Designing an antibody against a serine/threonine protein kinase

The target is a serine/threonine protein kinase, possibly just one domain of it. The site is largely helical, with adjoining loops, and mixes hydrophobic and charged side chains. The binder is an antibody Fv. All structures and binding changes here are computed predictions, unconfirmed by experiment.

Target sequence: MNYQKYGIDPAFVERIKMKMKNPQTKERVKQILEGATKADLQNRPKVAKLLGKISVVLGENLTAVQKNQIIDFVIAQKIDPGNTFHLIKLWGMFR

Starting design: VH: EVQLVESGGGLVQPGGSLRLSCAASGFNFDASITHWVRQAPGKGLEWVAKIDTVFEYKYYADSVKGRFTISADTSKNTAYLQMNSLRAEDTAVYYCSRFVYVPDGRIKNYWGQGTLVTVSS VL: DIQMTQSPSSLSASVGDRVTITCRASQDIDDAFAWYQQKPGKAPKLLIYSADILESGVPSRFSGSRSGTDFTLTISSLQPEDFATYYCQQGLYKERYTFGQGTKVEIK

Modelled complex:
Amino acid sequence: MNYQKYGIDPAFVERIKMKMKNPQTKERVKQILEGATKADLQNRPKVAKLLGKISVVLGENLTAVQKNQIIDFVIAQKIDPGNTFHLIKLWGMFR
Amino acid sequence: EVQLVESGGGLVQPGGSLRLSCAASGFNFDASITHWVRQAPGKGLEWVAKIDTVFEYKYYADSVKGRFTISADTSKNTAYLQMNSLRAEDTAVYYCSRFVYVPDGRIKNYWGQGTLVTVSS
Amino acid sequence: DIQMTQSPSSLSASVGDRVTITCRASQDIDDAFAWYQQKPGKAPKLLIYSADILESGVPSRFSGSRSGTDFTLTISSLQPEDFATYYCQQGLYKERYTFGQGTKVEIK
């Protein structure tokens, strides 16, 4: 599990997955992520801003440590959100 | 073992309808992208439509837009292609194909055997 | 729309030959790109995704590379089972998954 290497708790991941089953929550997160570019997802301040918006939607109060762990993970994945193969890999990590 | 099986092909008159199914077994349907690809006799591959199970984005080839509808039922681990207002040029073998991420850190791409659709008077 | 232009449309080669097939995208697609092999009467098979990553079980004689919008499939030493038609495909998530027109590799 790549995300556990970054200190991200599997129980936290499962909780987020359950919240994302709600259609209204999914749509709000989808809208926050709309238009995000590869460059945005390699820019630490921009990733922090996106994470802040998503945490509000999910009702999650993240510690500074948790925020840094998640940001480090996102940067390390070098995600291109326009690339099908990058997205399939990312989605599959959390199955 | 992972398998995709297409069904629902057959002979239909112009203007008719068919519903193709792509049933998956051997893995979780979530977090995948399914697409339909057709191949007319003696011709190359033509992509038809795709759907993902995460954000449920749907995309269609211009040649089928407005006539075909792709959908998925995750509870049945099955994707569908509803084909309306069929034309002779829709005659082809229809394949479903799916991209998934497997635990060994790689992307796997699965294809069904294909189902023949013939549109003829 | 993104057009994928494949060349050549066919080629003849002998067992043991180095074979190169190219595909050009009409726009920048970075590495959102795949190569497929298809034998007569069979479904296509993915060979390479993300421009240069071999799918599991694909022989190491296959390789992919990219230079800008030009993508290359190379078979370093052609084997009898490699006589087939090869297709390229762009893999942009919010776009059509257009295929190239195919390249038929035949025995010389």
């Amino acid at each position: 599990m790549n995300y556990q290497k970054y200190g991200i708790d599997p129980a936290f991941v499962e909780r987020i997955k359950m919240k994302m089953k709600n259609p209204q929550t999914k749509e709000r997160v989808k809208q926050i992520l709309e238009g995000a570019t590869k460059a945005d997802l390699q820019n630490r301040p921009k990733v922090a801003k996106l994470l802040g918006k998503i945490s509000v939607v999910l009702g999650e109060n993240l510690t500074a440590v948790q925020k840094n762990q998640i940001i480090d993970f996102v940067i390390a994945q070098k995600i291109d959100p326009g690339n099908t193969f990058h997205l399939i890999k990312l989605w599959g990590m959390f199955r | 073992e992972v398998q995709l099986v297409e069904s629902g092909g057959g002979l239909v008159q112009p203007g008719g309808s068919l519903r193709l199914s792509c049933a998956a077994s051997g893995f979780n349907f979530d977090a995948s992208i399914t697409h339909w690809v057709r191949q007319a006799p003696g011709k190359g591959l033509e992509w038809v439509a795709k759907i993902d199970t995460v954000f449920e984005y749907k995309y269609y080839a211009d040649s089928v837009k407005g006539r075909f509808t792709i959908s998925a039922d995750t509870s049945k681990n099955t994707a569908y292609l509803q084909m309306n207002s069929l034309r002779a040029e829709d005659t082809a073998v229809y394949y479903c194909s799916r991209f998934v991420y497997v635990p060994d850190g790689r992307i796997k791409n699965y294809w069904g055997q294909g189902t023949l659709v013939t549109v003829s008077s | 729309d993104i057009q994928m232009t494949q060349s050549p449309s066919s080629l003849s080669a002998s067992v043991g030959d180095r074979v190169t097939i190219t595909c050009r995208a009409s726009q920048d697609i970075d590495d959102a790109f795949a190569w497929y092999q298809q034998k007569p009467g069979k479904a296509p098979k993915l060979l390479i995704y993300s421009a240069d990553i071999l799918e599991s079980g694909v022989p190491s004689r296959f390789s992919g590379s990219r230079s800008g919008t030009d993508f290359t499939l190379t078979i370093s030493s052609l084997q009898p089972e490699d006589f087939a038609t090869y297709y390229c495909q762009q893999g942009l998530y919010k776009e059509r998954y257009t295929f190239g027109q195919g390249t038929k590799v035949e025995i010389k």

H: and L: mark the binder's heavy and light chains, each numbered sequentially rather than by an antibody scheme; residues without a prefix are the target's. Each design is built from and compared with the working design, the best so far.

Up, down or flat: how does H:aspartate 52 to isoleucine affect predicted binding? Down. In CDR-H2, the aspartate rests against Trp91, whereas isoleucine finds no lasting partner. L:Tyr93 also leaves Trp91, and H:Tyr57 loses its hydrogen bond to Glu34. The small polar residue may help organize its surroundings.

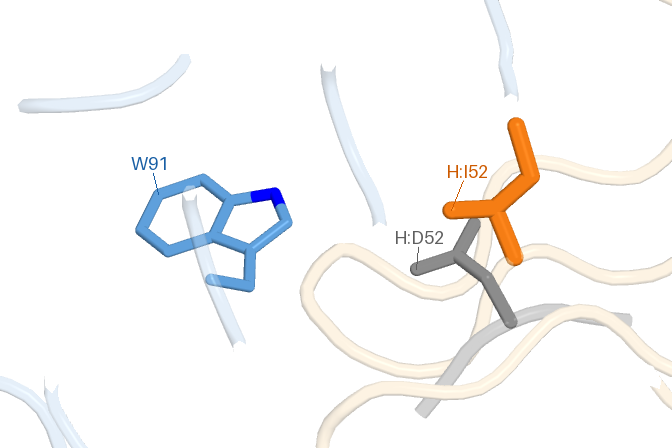
H:aspartate 52 to isoleucine beside Trp91, with the old side chain gray, the new one orange and the target blue. Dashes in these pictures mark polar contacts in a single prediction; some don't hold up in repeat predictions, and the text doesn't count them.

Do H:isoleucine 107 to lysine and L:alanine 32 to leucine improve predicted binding? No, they bring a large regression. The isoleucine, in CDR-H3, lies against Phe85 and Ile88, and the alanine, in CDR-L1, against Asn83. The variant cannot be placed reliably, so a buried charge and crowding are only possible explanations.

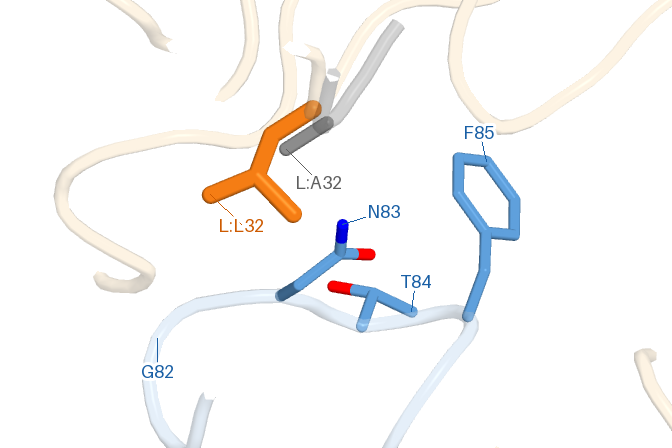
L:alanine 32 to leucine, overlaid on the earlier pose near Gly82, Asn83, Thr84 and Phe85.

Do H:tyrosine 57 to glycine and L:leucine 92 to histidine make a better binder? No, a worse one is predicted. Histidine, in CDR-L3, turns a glancing contact into a hydrogen bond with Gly82's backbone. But glycine gives up the tyrosine's hold on Lys30 and Glu34, and L:Lys94 loses its Glu34 salt bridge. Those losses probably outweigh the gain.

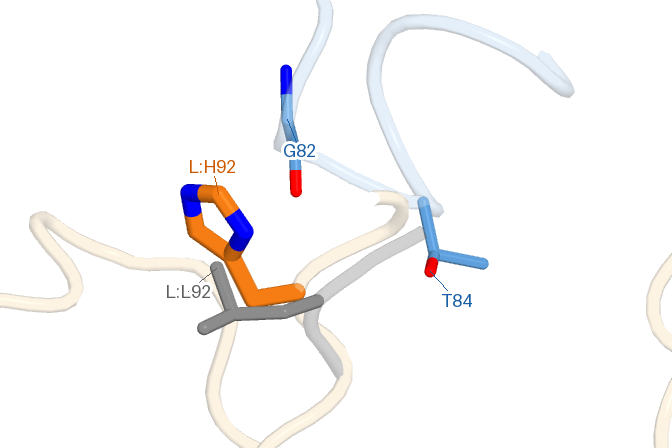
L:leucine 92 to histidine near Gly82 and Thr84.

What happens if we go with H:phenylalanine 99 to tryptophan and H:tyrosine 101 to lysine? Predicted binding improves, and this becomes the working design. In CDR-H3, tryptophan offers Phe85 and Ile88 a broader ring, while lysine keeps the tyrosine's contacts with Ile88, Lys89 and Gly92 but drops its backbone hydrogen bond to Arg95. Elsewhere, H:Phe27 reaches Arg95 and H:Glu56 forms a salt bridge with Lys26. Either substitution could be responsible.

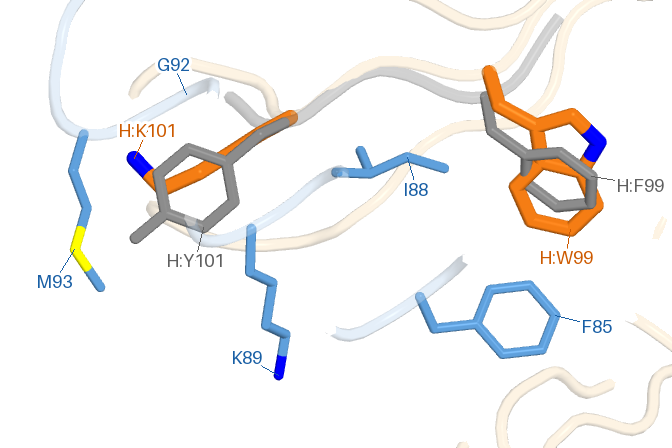
H:phenylalanine 99 to tryptophan and H:tyrosine 101 to lysine near Phe85, Ile88, Lys89 and Gly92.

Up, down or flat: binding after H:aspartate 30 to leucine, H:glutamate 56 to tryptophan, H:lysine 101 to histidine and L:tyrosine 93 to leucine? Far down, the prediction says. The acids make salt bridges with Arg95 and Lys26 respectively, the lysine lies along Ile88, Lys89 and Gly92, and the tyrosine touches Gly82, Leu87 and Trp91. With no trustworthy pose for the variant, we cannot apportion blame.

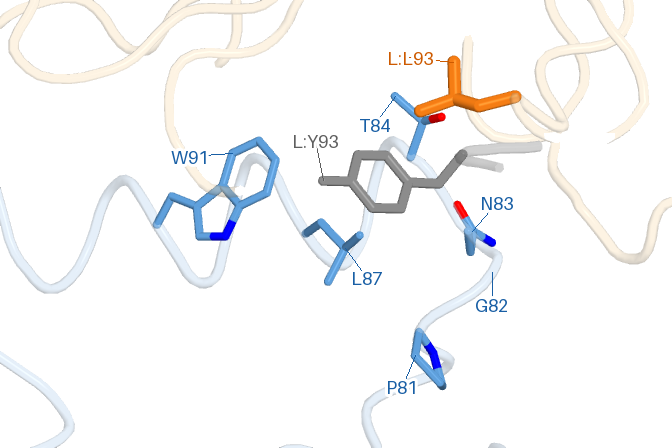
L:tyrosine 93 to leucine, overlaid on the earlier pose near Gly82, Leu87 and Trp91.

Should H:phenylalanine 55 to leucine count as a gain of binding? No, a large loss is predicted. Leucine keeps the ring's contact and backbone hydrogen bond with Lys30, and adds Trp91. Yet H:Phe27 and H:Asn28 release Arg95, and H:Ile33 leaves Thr84. In this setting, the substitution seems to unsettle neighboring CDR-H1.

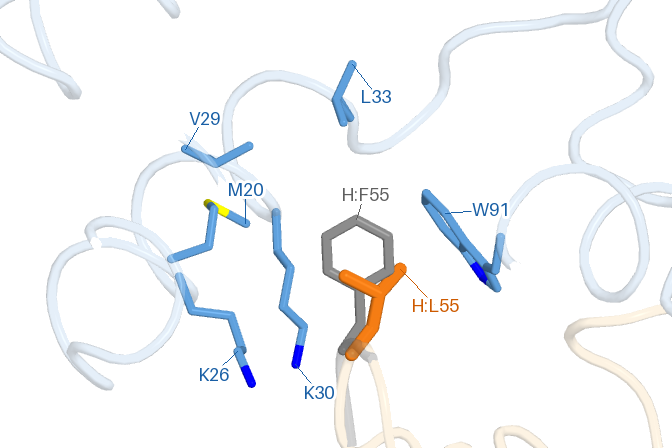
H:phenylalanine 55 to leucine near Val29, Lys30 and Trp91.

Up, down or flat: how does L:phenylalanine 33 to valine affect predicted binding? Sharply down. Both residues only graze Phe85, so direct contacts explain little. H:Ala31 gains Arg95 while H:Glu56 loses its salt bridge. Perhaps the ring supports CDR-L1 from within.

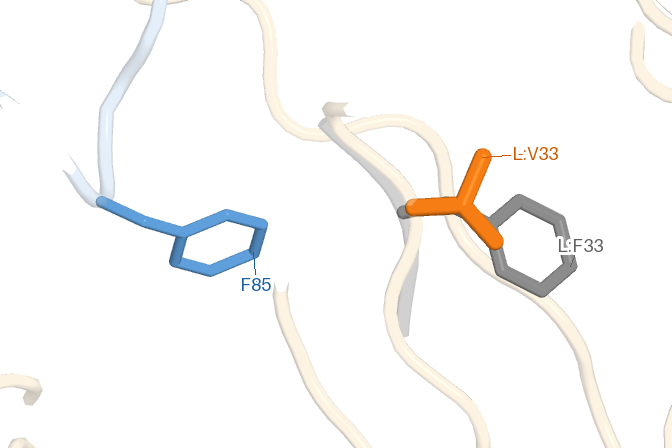
L:phenylalanine 33 to valine beside Phe85.

Is H:valine 54 to isoleucine an improvement? No, a large regression is predicted. Both touch Trp91, but with the extra methyl group the H:Asn28 hydrogen bond to Arg95 and the H:Glu56 salt bridge disappear. Space here appears tight.

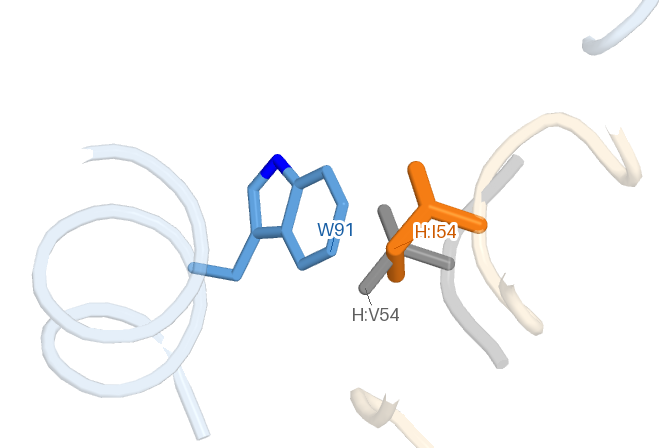
H:valine 54 to isoleucine beside Trp91.

Do H:tyrosine 57 to phenylalanine and L:tyrosine 97 to isoleucine make a better binder? No, the model favors the working design. Phenylalanine preserves the contact with Lys30, but isoleucine, in CDR-L3, cannot replace the tyrosine's hydrogen bond to Thr84. That loss is the likelier cause.

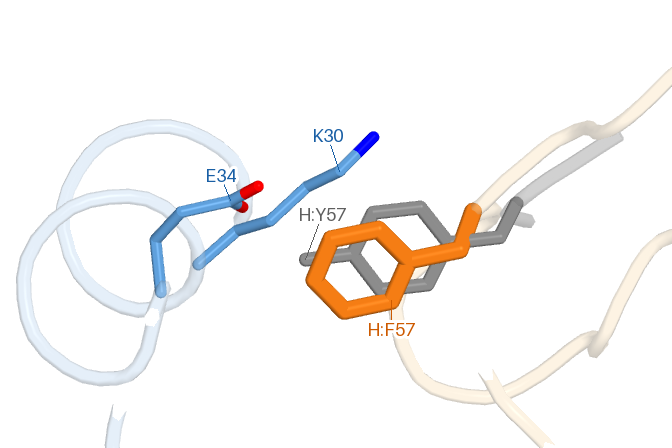
H:tyrosine 57 to phenylalanine near Lys30 and Glu34.

What happens with H:valine 54 to phenylalanine? Predicted binding gets much weaker. The ring keeps Trp91 and adds Met20 and a backbone hydrogen bond to Lys26. However, H:Phe27 and H:Asn28 lose Arg95, and H:Glu56 loses its salt bridge. As with isoleucine, added bulk seems to cost the neighbors their contacts.

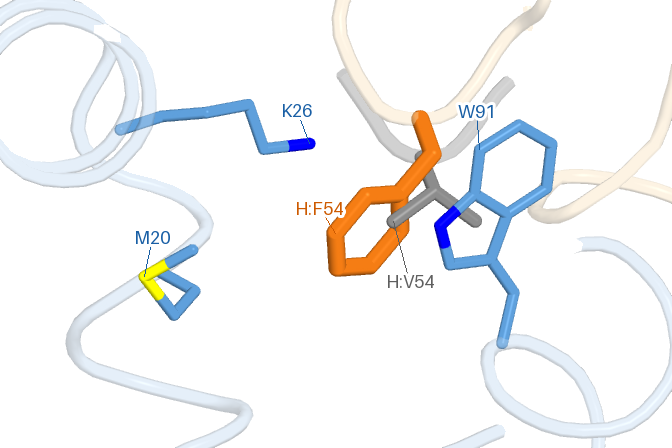
H:valine 54 to phenylalanine among Met20, Lys26 and Trp91.

Up, down or flat: binding after H:phenylalanine 27 to leucine, H:isoleucine 107 to valine, L:alanine 34 to leucine and L:leucine 92 to proline? Steeply down, as predicted. The original heavy-chain residues touch Arg95 and the Phe85, Ile88 and Lys89 patch respectively; the light-chain pair merely brush the target. No dependable pose emerges, leaving the cause unresolved.

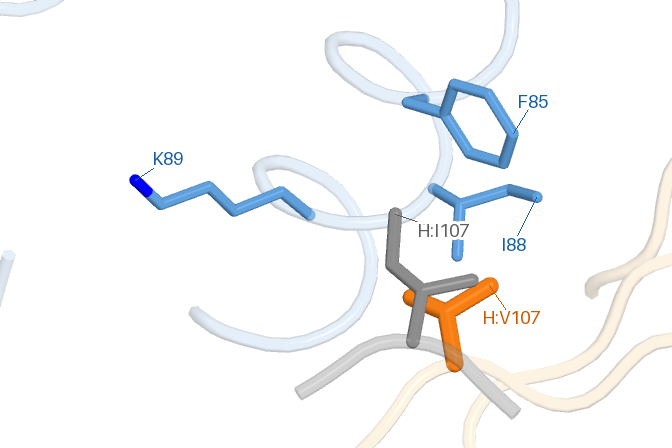
H:isoleucine 107 to valine near Phe85, Ile88 and Lys89.

Should H:alanine 31 to leucine, H:phenylalanine 55 to leucine, H:tyrosine 57 to phenylalanine and L:glycine 91 to leucine count as a gain? Yes, a gain is predicted, and all four enter the working design. Where alanine only skims Trp91 and Arg95, H:Leu31 settles against both and adds a backbone hydrogen bond to Arg95. H:Leu55 trades its hydrogen bond to Lys30 for contact with Val29, while H:Phe57 adds Glu34, and both still touch Lys30. L:Leu91 keeps glycine's backbone bonding to Thr84 and reaches Phe85. Fuller hydrophobic packing plausibly helps, though no substitution earns individual credit. H:Leu55 fares badly alone, so its company evidently matters.

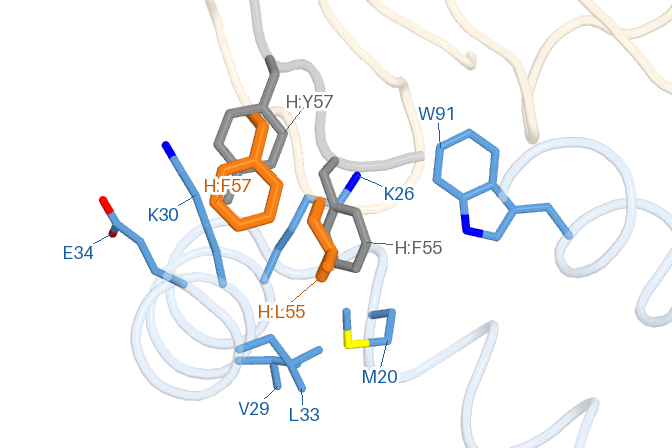
H:phenylalanine 55 to leucine and H:tyrosine 57 to phenylalanine near Val29, Lys30 and Glu34.

Up, down or flat: how do L:aspartate 31 to glutamate, L:phenylalanine 33 to leucine, L:tyrosine 93 to phenylalanine and L:glutamate 95 to proline affect predicted binding? Down. L:Glu31 retains the hydrogen bond to Asn83, L:Leu33 still grazes Phe85, and position 95 stays out of contact. But L:Phe93 loses the tyrosine's hold on Leu87, Trp91 and the Gly82 backbone, and H:Leu55 leaves Val29 and Lys30. The proline may reshape CDR-L3, though it is not tested alone.

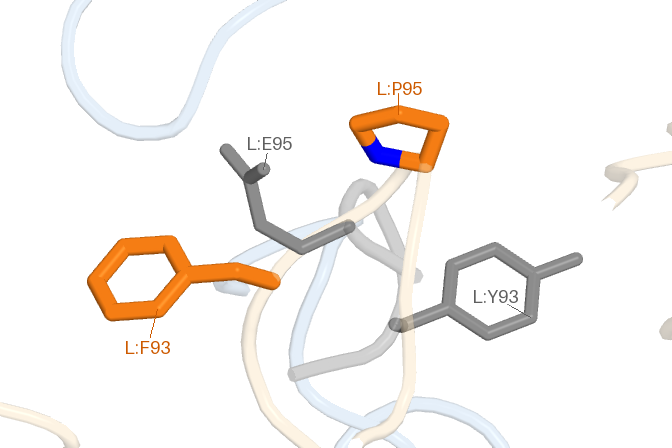
L:tyrosine 93 to phenylalanine and L:glutamate 95 to proline, with the old binder overlaid on the new pose and no target residue close enough to draw.

Do H:serine 32 to glutamine, H:leucine 55 to valine, L:alanine 32 to histidine and L:tyrosine 97 to asparagine improve predicted binding? No, they bring a large regression. Glutamine presses closer to Ile88, and histidine gains a hydrogen bond to Asp80. However, valine leaves Val29 for Trp91, asparagine loses the Thr84 hydrogen bond, and H:Phe27, H:Asn28 and H:Leu31 all loosen their hold on Arg95. The new contacts apparently cannot compensate.

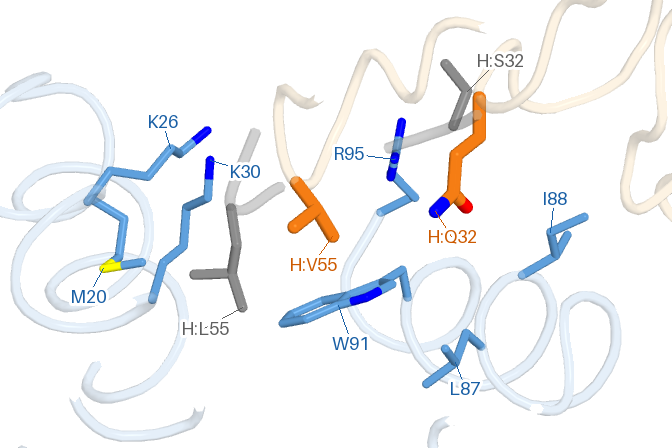
H:leucine 55 to valine and H:serine 32 to glutamine near Lys30, Ile88, Trp91 and Arg95.

Does L:tyrosine 93 to phenylalanine, by itself, make a better binder? Yes, it is predicted to, and the working design adopts it. The ring keeps Gly82, Leu87 and Trp91, the backbone hydrogen bond to Gly82 survives, and L:Lys94 now touches Gly82 too. This largely nonpolar spot seems to prefer a ring without a hydroxyl. The earlier setback with this substitution therefore probably reflects its companions.

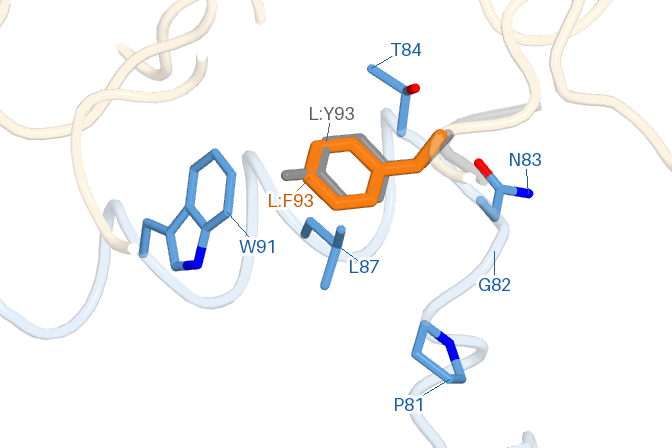
L:tyrosine 93 to phenylalanine near Gly82, Leu87 and Trp91.

What happens if we go with H:aspartate 30 to glycine? Nothing really; predicted binding is roughly unchanged, and the aspartate stays. Glycine forfeits the Arg95 salt bridge, and H:Leu31 loses its hydrogen bond there. Perhaps competition from water makes these interactions worth little.

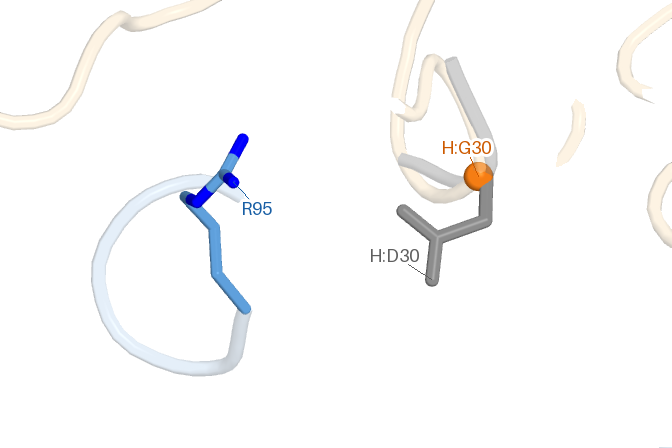
H:aspartate 30 to glycine beside Arg95.

Up, down or flat: predicted binding after H:phenylalanine 27 to tryptophan, H:leucine 31 to phenylalanine, H:serine 32 to leucine and H:glutamate 56 to aspartate? Down. H:Leu32 gains firmer contact with Ile88 and Trp91, but both new rings lose the target, including Arg95, and the shorter aspartate gives up the Lys26 salt bridge. CDR-H1 may be overfilled.

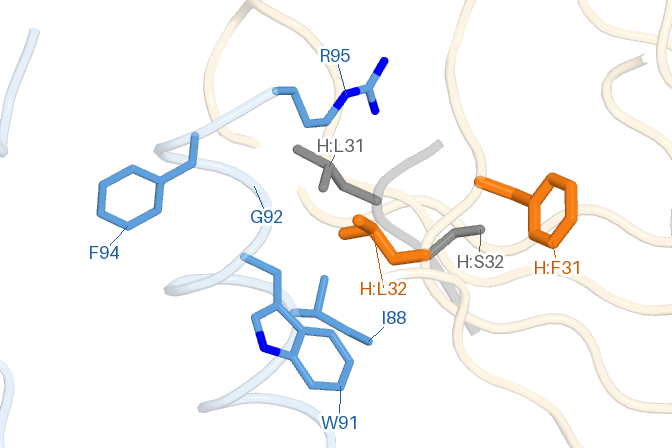
H:leucine 31 to phenylalanine and H:serine 32 to leucine near Ile88, Trp91 and Arg95.

The best design carries H:Leu31, H:Leu55, H:Phe57, H:Trp99, H:Lys101, L:Leu91 and L:Phe93. Its modelled interface is confident, and it is predicted to bind far better than the start.

Final design: VH: EVQLVESGGGLVQPGGSLRLSCAASGFNFDLSITHWVRQAPGKGLEWVAKIDTVLEFKYYADSVKGRFTISADTSKNTAYLQMNSLRAEDTAVYYCSRWVKVPDGRIKNYWGQGTLVTVSS VL: DIQMTQSPSSLSASVGDRVTITCRASQDIDDAFAWYQQKPGKAPKLLIYSADILESGVPSRFSGSRSGTDFTLTISSLQPEDFATYYCQQLLFKERYTFGQGTKVEIK

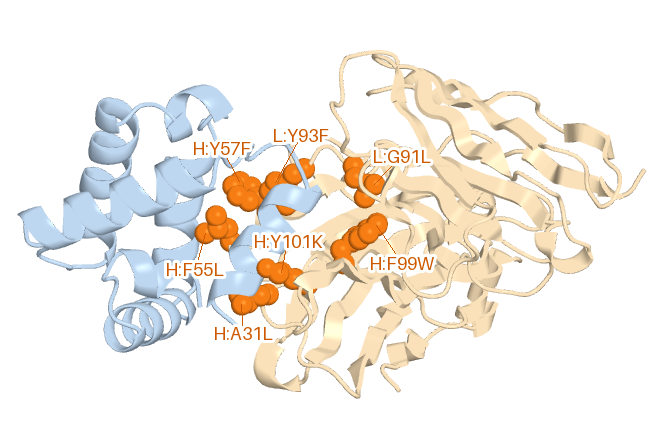
The final complex, target pale blue and binder pale orange, with side chains that differ from the start as orange spheres.

What does this target want? The predictions favor hydrophobic cover for Phe85 and Ile88, from H:Trp99 and H:Ile107, with L:Leu91 also on Phe85 and the long H:Lys101 along Ile88 and Lys89. Trp91 suits aliphatic side chains at H:31, H:33 and H:54, the small H:Asp52, and a plain aromatic ring at L:93. Nonpolar H:Leu55 and H:Phe57 suit Lys30, at least in the combination that introduces them.

Around that core, the predictions favor CDR-L3 backbone hydrogen bonds to Gly82 and Thr84, the L:Tyr97 hydroxyl at Thr84, a glutamate at H:56 reaching Lys26, and CDR-H1 resting against Arg95, although the H:Asp30 salt bridge looks dispensable. They disfavor enlarging H:Val54, replacing H:Asp52 with isoleucine, shrinking L:Phe33, and gaining a local contact at the expense of neighboring loops.